Student: The target is large ribosomal subunit protein bL28: MARRCELTGKGTQTGHLVSHSNHKTKTVFRPNLVNVTLQSDALGRSIRLRVSANALRTVDHRGGLDAFLVKAPAGELSPGALILKRDIEKKLAAN

The starting nanobody, numbered sequentially, is: QVQLQESGGGLVQPGGSLRLSCAASGSISGIDLVGWYRQAPGKQREPVAISLKGRMTTYAEPVKGRFTISRDNAQNKVYLQMNSLKPEDTAVYYCWLVPDRSDDESWGQGTQVTVSS

The two are predicted to dock like this:
């Protein structure tokens, strides 16, 4: 069973590197998943998540977990992240 | 390939402080993720603190408020200030980074921290 990013749902998978000469090389590509604790100011708590390095870079670029989830299209989020998005949006709307 | 070397570990009493240092063989200013992991005997290696290029930091809950990660991009060093140390902080601490264009992690060899009365 592949490990999955808890924000985007993307998992560990076998990948291929294809050169410009159409030479096919089989290489196992394993995106790193990191366990991190991210603060949600809207929810007033920290949330422990296993996320890809790429997702974590995007969270950082957008200025944190709340901003990431609010901006992210629902189709790009895992089921668990979508629940968090909805909770955060509800909190922000109540203010 | 960036090489990492930790220092600053040792034996300390509960309530004490240590500052870990990690020297990188190359520039870290362009590296998005740097951080510290730890591994206690018989347990899985776990993240402790991660610093991102965009200035976000994240800490494991048991160390939040007690540990502080910092970078010195000019000297290519990463630090972990550990205050109010507890016996459960006893572990080998590893410096860690992930380069911008690679999912390959780089790890230091580790430095032992022992918190014992």
């Amino acid at each position: 069973m592949a490990r999955r990013c808890e924000l985007t749902g993307k998992g560990t998978q076998t990948g291929h590197l294809v050169s410009h000469s159409n030479h096919k090389t089989k290489t196992v590509f394993r995106p790193n998943l990191v366990n991190v604790t991210l603060q949600s100011d809207a929810l007033g708590r920290s949330i422990r998540l296993r996320v890809s390095a790429n997702a974590l870079r995007t969270v950082d670029h957008r200025g944190g977990l709340d901003a990431f989830l609010v901006k992210a299209p629902a189709g790009e989020l895992s089921p668990g992240a979508l629940i968090l998005k909805r909770d955060i949006e509800k909190k922000l709307a109540a203010n | 390939q960036v090489q990492l070397q930790e220092s600053g570990g040792g034996l300390v009493q509960p309530g004490g402080s240590l500052r870990l240092s990690c020297a990188a063989s190359g520039s870290i200013s362009g590296i998005d993720l740097v951080g510290w992991y730890r591994q206690a005997p018989g347990k899985q290696r776990e993240p402790v603190a991660i610093s991102l290029k965009g200035r976000m930091t994240t800490y494991a809950e048991p160390v939040k408020g007690r540990f502080t990660i910092s970078r010195d991009n000019a000297q290519n060093k990463v630090y972990l200030q550990m205050n109010s140390l507890k016996p459960e902080d006893t572990a080998v601490y590893y410096c860690w980074l992930v380069p911008d264009r690679s999912d390959d992690e780089s790890w230091g060899q580790g430095t032992q921290v022992t918190v014992s009365s």

Tutor: The structures and effects we discuss come from a computer model; they are plausible, but none has been measured.

Student: What does D103S do in the binder's CDR3?

Tutor: It is predicted to weaken binding. D103 lies against target F29, and its backbone hydrogen-bonds to target N32. With serine, the model finds no reliable pose. Serine could still make a backbone bond, so the missing bulk or charge probably matters.

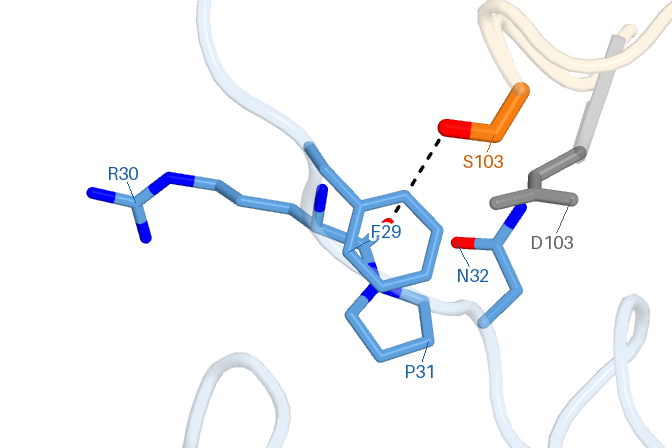
D103S beside target F29 and N32, with the old side chain gray, the new one orange and the target blue. Only one of the repeated predictions is pictured each time, with dashes for its possible hydrogen bonds; the text counts only contacts that most of the models share.

Student: And I50F, L52F and T58I in CDR2?

Tutor: A predicted loss, with no settled pose. Binder I50 grazes target N35 and V36, L52 rests on L56 and D60, and T58 touches V36 and bonds to T37's backbone. The rings may crowd this surface, but no substitution is isolated.

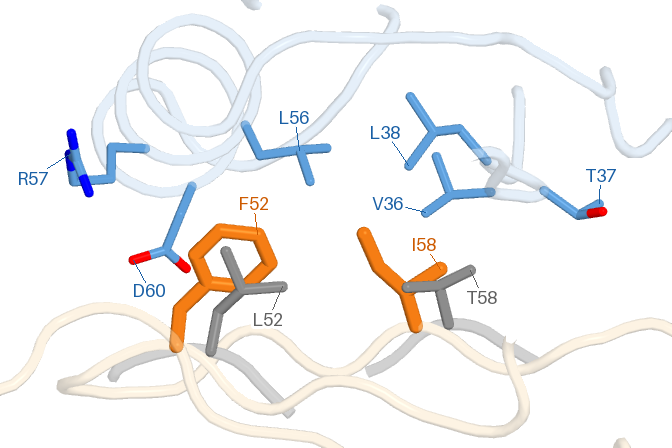
L52F and T58I near target V36, T37, L56 and D60.

Student: What about T58I with G30N and E105S?

Tutor: Predicted affinity rises, and this becomes the parent sequence. Binder I58 gives up the hydrogen bond but reaches target V36, L38 and L56, a nonpolar patch suited to isoleucine. Binder position 30 has no steady contact either way, and S105 only brushes target N32, where glutamate packed. I58 is the likeliest contributor, though the credit cannot be separated.

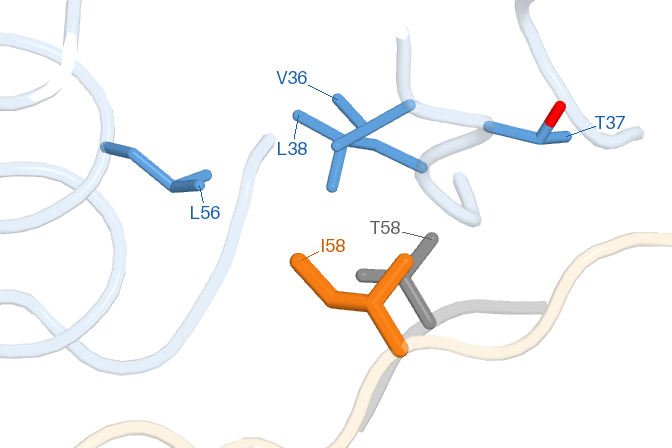
T58I among target V36, T37, L38 and L56.

Student: How do L52K, S102Y and S105T fare?

Tutor: They are predicted to bind much worse, and the pose becomes uncertain. Binder S102 and S105 only skim target R57 and N32. Replacing L52 may cost more, since it brings a charge beside the target's hydrophobic L56.

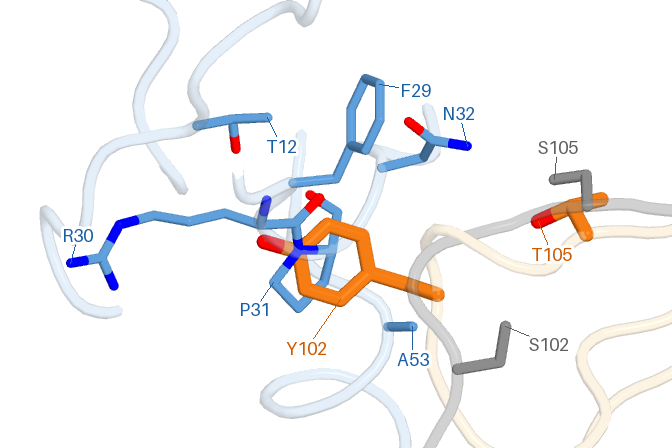
S102Y and S105T laid onto the earlier pose, near target F29, P31 and N32.

Student: L33F, in CDR1?

Tutor: That is a large predicted loss. Binder L33 fits against A53 and R57 on the target's helix, while phenylalanine yields no dependable pose. Both are hydrophobic, so the rigid ring is probably too bulky.

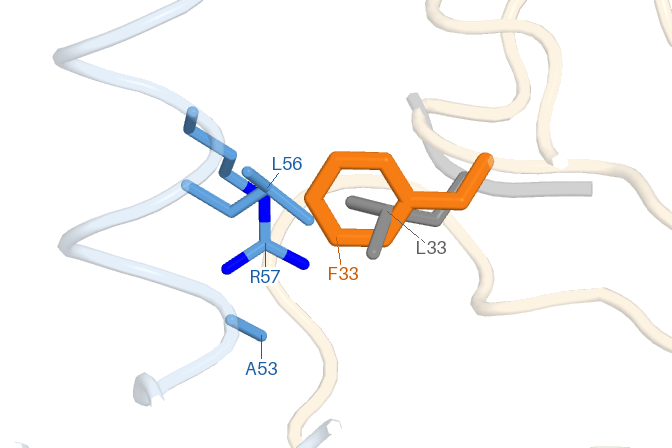
L33F beside target A53, L56 and R57.

Student: What of L52A, V98L and D103Q?

Tutor: Predicted affinity falls sharply, and no clear pose remains. Alanine shortens the side chain covering target L56, leucine enlarges one at the edge of target A53 and R57, and glutamine removes a charge from the residue bonded to target N32. Any could contribute.

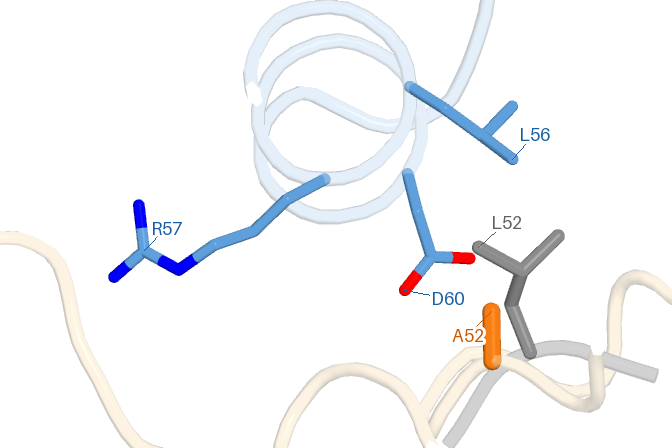
L52A facing target L56, R57 and D60.

Student: And M56I, in CDR2?

Tutor: It is predicted to be very harmful. Binder M56 lies on target V59 and D60, with a backbone bond to D60. Isoleucine gives no trustworthy pose, perhaps because a shorter, branched side chain cannot follow the helix as flexible methionine does.

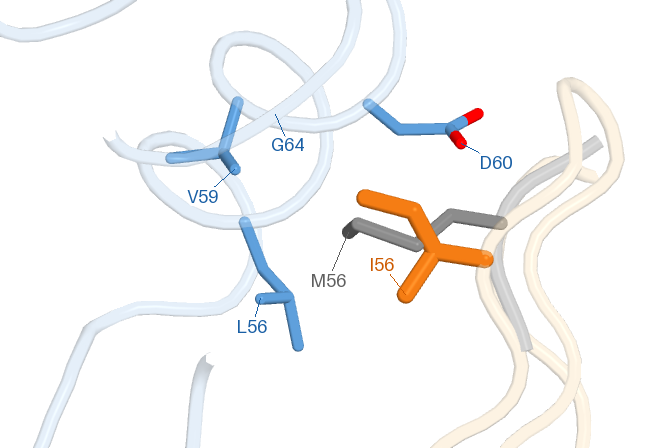
M56I near target L56, V59 and D60.

Student: What happens with G54R and D103E?

Tutor: The pair is predicted to strengthen binding and is carried forward. Binder R54 keeps glycine's backbone bond to target D60 and adds packing on D60 and H61. The longer E103 keeps its bond to target N32, touches P31, and gains hydrogen bonds to N54 and the backbone of N32, A53 and N54. Binder S102 also gains a backbone bond to target R57. Either substitution could explain the gain.

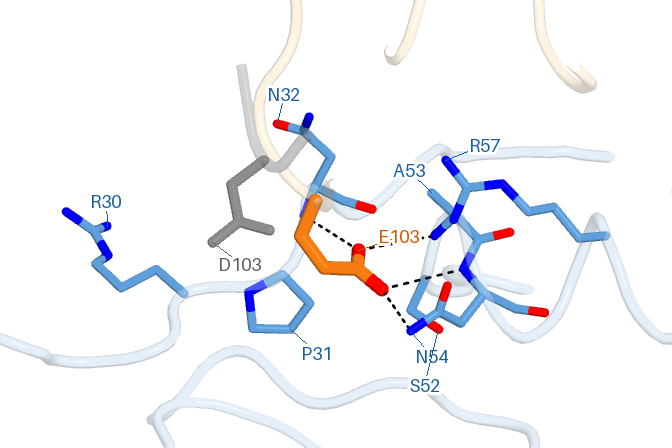
D103E among target P31, N32, A53 and N54.

Student: How about L52H alone?

Tutor: It is predicted to weaken binding greatly. Leucine's packing on target L56 and D60 gives way to an uncertain pose. A flat, polar ring apparently cannot replace an aliphatic side chain here.

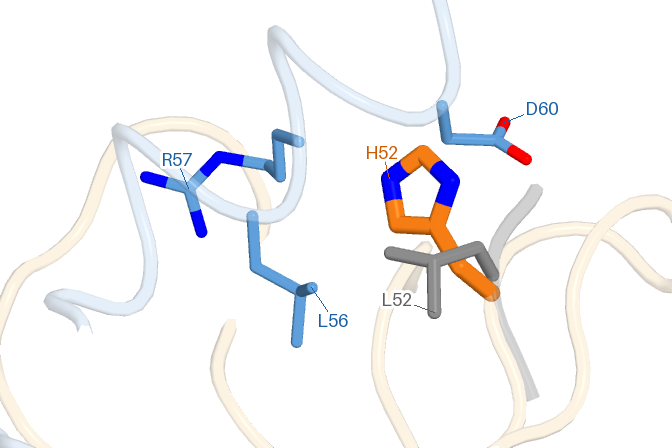
L52H facing target L56, R57 and D60.

Student: R54L with S105I?

Tutor: This design is predicted to bind worse. Binder L54 retains arginine's contacts with target D60 and H61, but isoleucine lacks the hydroxyl for the hydrogen bond S105 now makes to target N32. Elsewhere, binder W96, P99 and E103 lose contacts with target V34, R57 and P31, respectively. That suggests a loosened CDR3, though losing arginine's charge near D60 may also count.

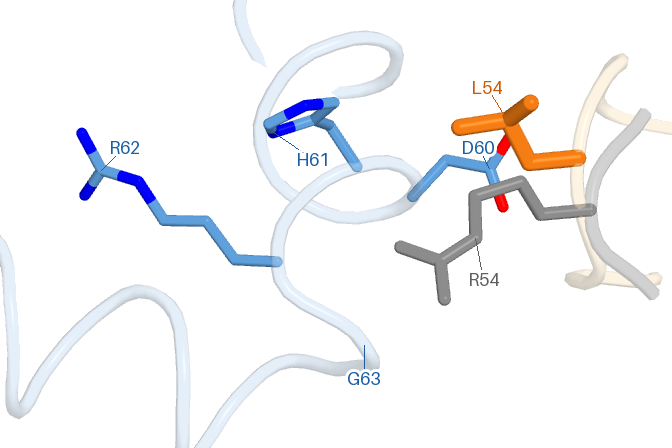
R54L beside target D60 and H61.

Student: And R54Y with W96Y?

Tutor: A steep predicted loss, without a convincing pose. Tyrosine replaces both the flexible arginine on target D60 and H61 and the larger tryptophan covering target V34. Either surface might fit it poorly.

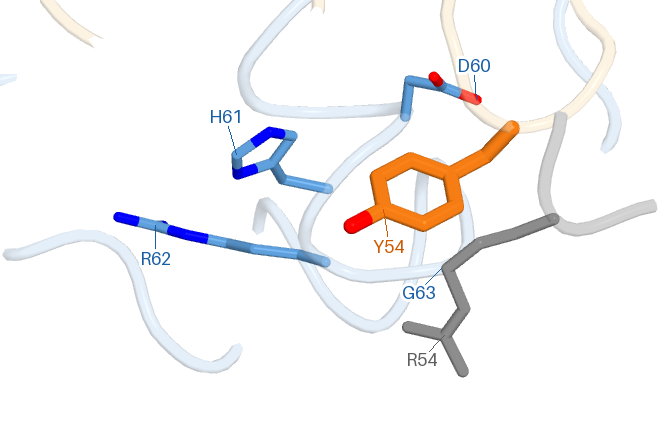
R54Y beside target D60 and H61.

Student: What does I58G do?

Tutor: Predicted affinity falls a long way. Isoleucine covers target V36 and L38, whereas glycine merely brushes T37. Binder I50 picks up V36, but L33 loses target R57, M56 its bond to D60, and E103 its bond to N54's backbone. The side chain at 58 seems to anchor the wider interface.

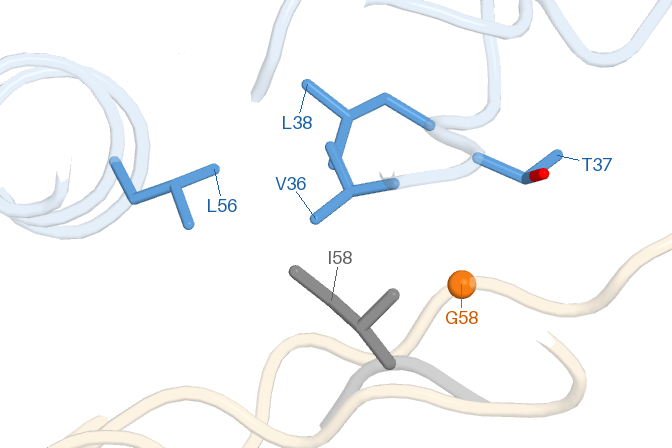
I58G near target V36, T37 and L38.

Student: What about L33V, R54H and I58T?

Tutor: Together they are predicted to be very harmful, leaving the pose unresolved. Valine offers less to target A53, L56 and R57, histidine changes the contact with D60 and H61, and threonine returns a polar group to V36 and L38. Their shares are unknown.

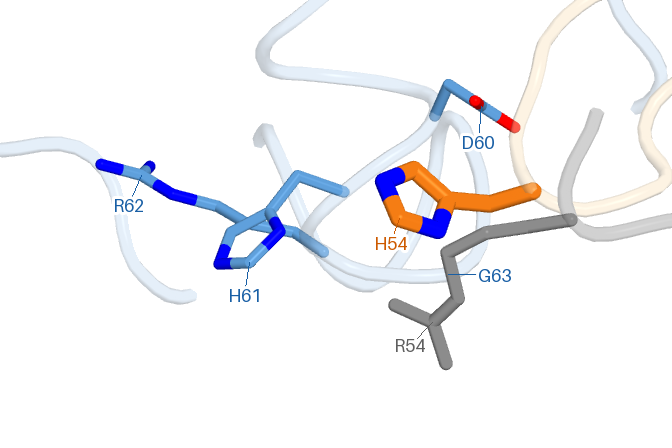
R54H next to target D60 and H61.

Student: D32V, L52G and S105D?

Tutor: Binding is predicted to weaken severely, with no reliable pose. Valine cannot form binder D32's salt bridge to target R57, glycine uncovers target L56, and aspartate replaces the hydroxyl bonded to target N32. Each is a plausible cause.

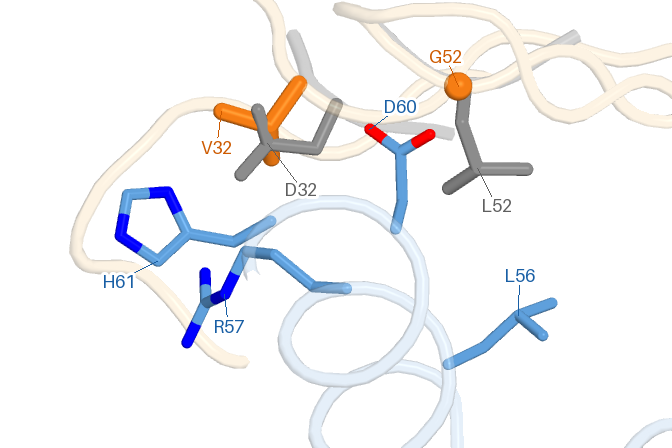
D32V and L52G near target L56, R57 and D60.

Student: How do L52K, R101Q and E103Q compare with the parent sequence?

Tutor: They are predicted to bind far worse, and the model cannot place the binder with confidence. Binder R101 only grazes target R57. Lysine beside target L56 is again suspect, as is neutralizing E103 amid its hydrogen bonds to target N32, A53 and N54.

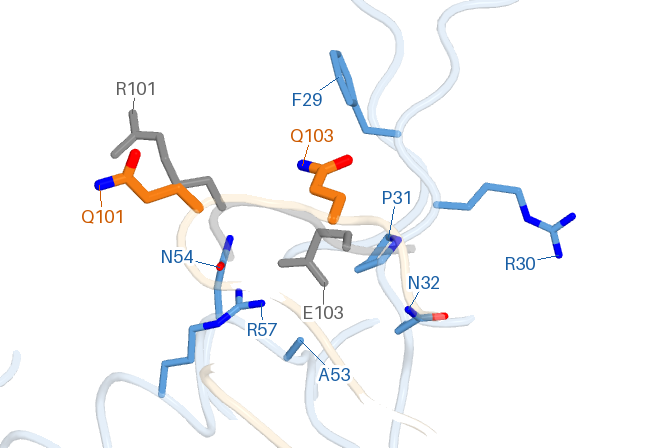
E103Q and R101Q laid onto the earlier pose, near target N32, N54 and R57.

Student: And P99D, in CDR3?

Tutor: A predicted gain, giving a new parent sequence. Proline's backbone bond to target R57 disappears, and D99 hardly reaches it. Instead, binder D100 and E103 form salt bridges with R57, while S102 loses its bond there and E103 lets go of target P31 and N54's backbone. The benefit looks indirect: removing proline may let the loop turn its acids toward the arginine.

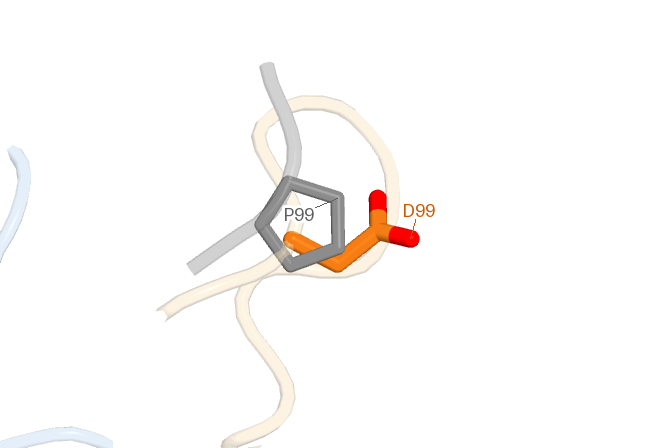
P99D, with no target residue close enough to be drawn.

Student: What about going back with E103D?

Tutor: That is predicted to be helpful, and it is kept. Both acids make the backbone bond to target N32 and the salt bridge to R57, so the contacts do not explain the difference. The shorter one may suit the altered loop.

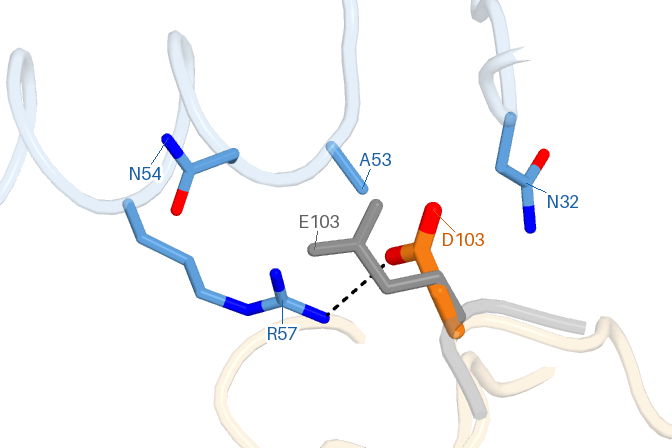
E103D near target N32 and R57.

Student: And D32W, K53Y and D103E?

Tutor: Predicted affinity drops steeply, and no firm pose emerges. Tryptophan removes binder D32's salt bridge to target R57, and tyrosine adds a ring where K53 skims target D60. Glutamate at 103 allowed a pose before, so the aromatic substitutions are more suspect.

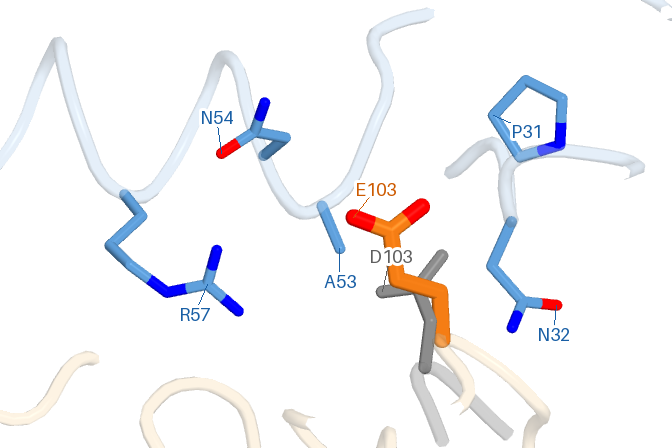
D103E near target N32, N54 and R57.

Student: Which design comes out best overall?

Tutor: The one made by E103D. It carries G30N, G54R, T58I, P99D and E105S relative to the start, has a confidently modelled interface, and is predicted to bind far better: QVQLQESGGGLVQPGGSLRLSCAASGSISNIDLVGWYRQAPGKQREPVAISLKRRMTIYAEPVKGRFTISRDNAQNKVYLQMNSLKPEDTAVYYCWLVDDRSDDSSWGQGTQVTVSS

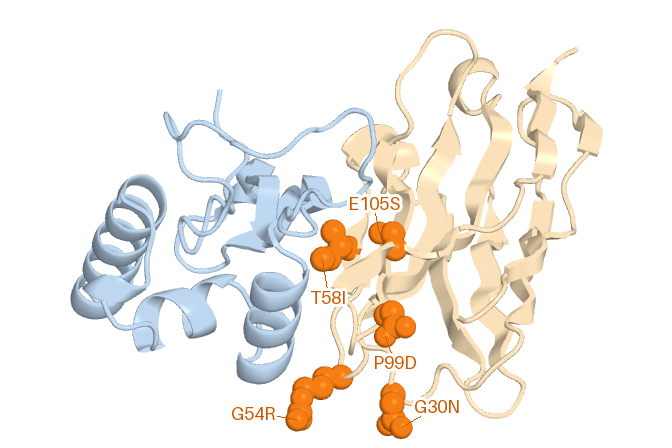
The whole final complex, with the target pale blue, the binder pale orange and side chains that differ from the start as orange spheres.

Student: So what does this target want from a binder?

Tutor: The predictions favor acids around target R57, supplied by binder D32, D100 and D103, with aspartate preferred to proline at 99. They favor fitted hydrophobic side chains along the target's helix and strand: binder L33 on A53 and L56, L52 on L56, M56 on V59, I58 on V36 and L38, and W96 on V34.

Target D60 takes backbone bonds from binder R54, R55 and M56, with R54 also bonding to H61. Target N32 pairs with binder D103's backbone and the small, polar S105.

The predictions argue against a ring at binder position 33, isoleucine at 56, glycine at 58 and neutral residues at 103. Every design replacing L52 also fares worse, although only histidine is tested alone.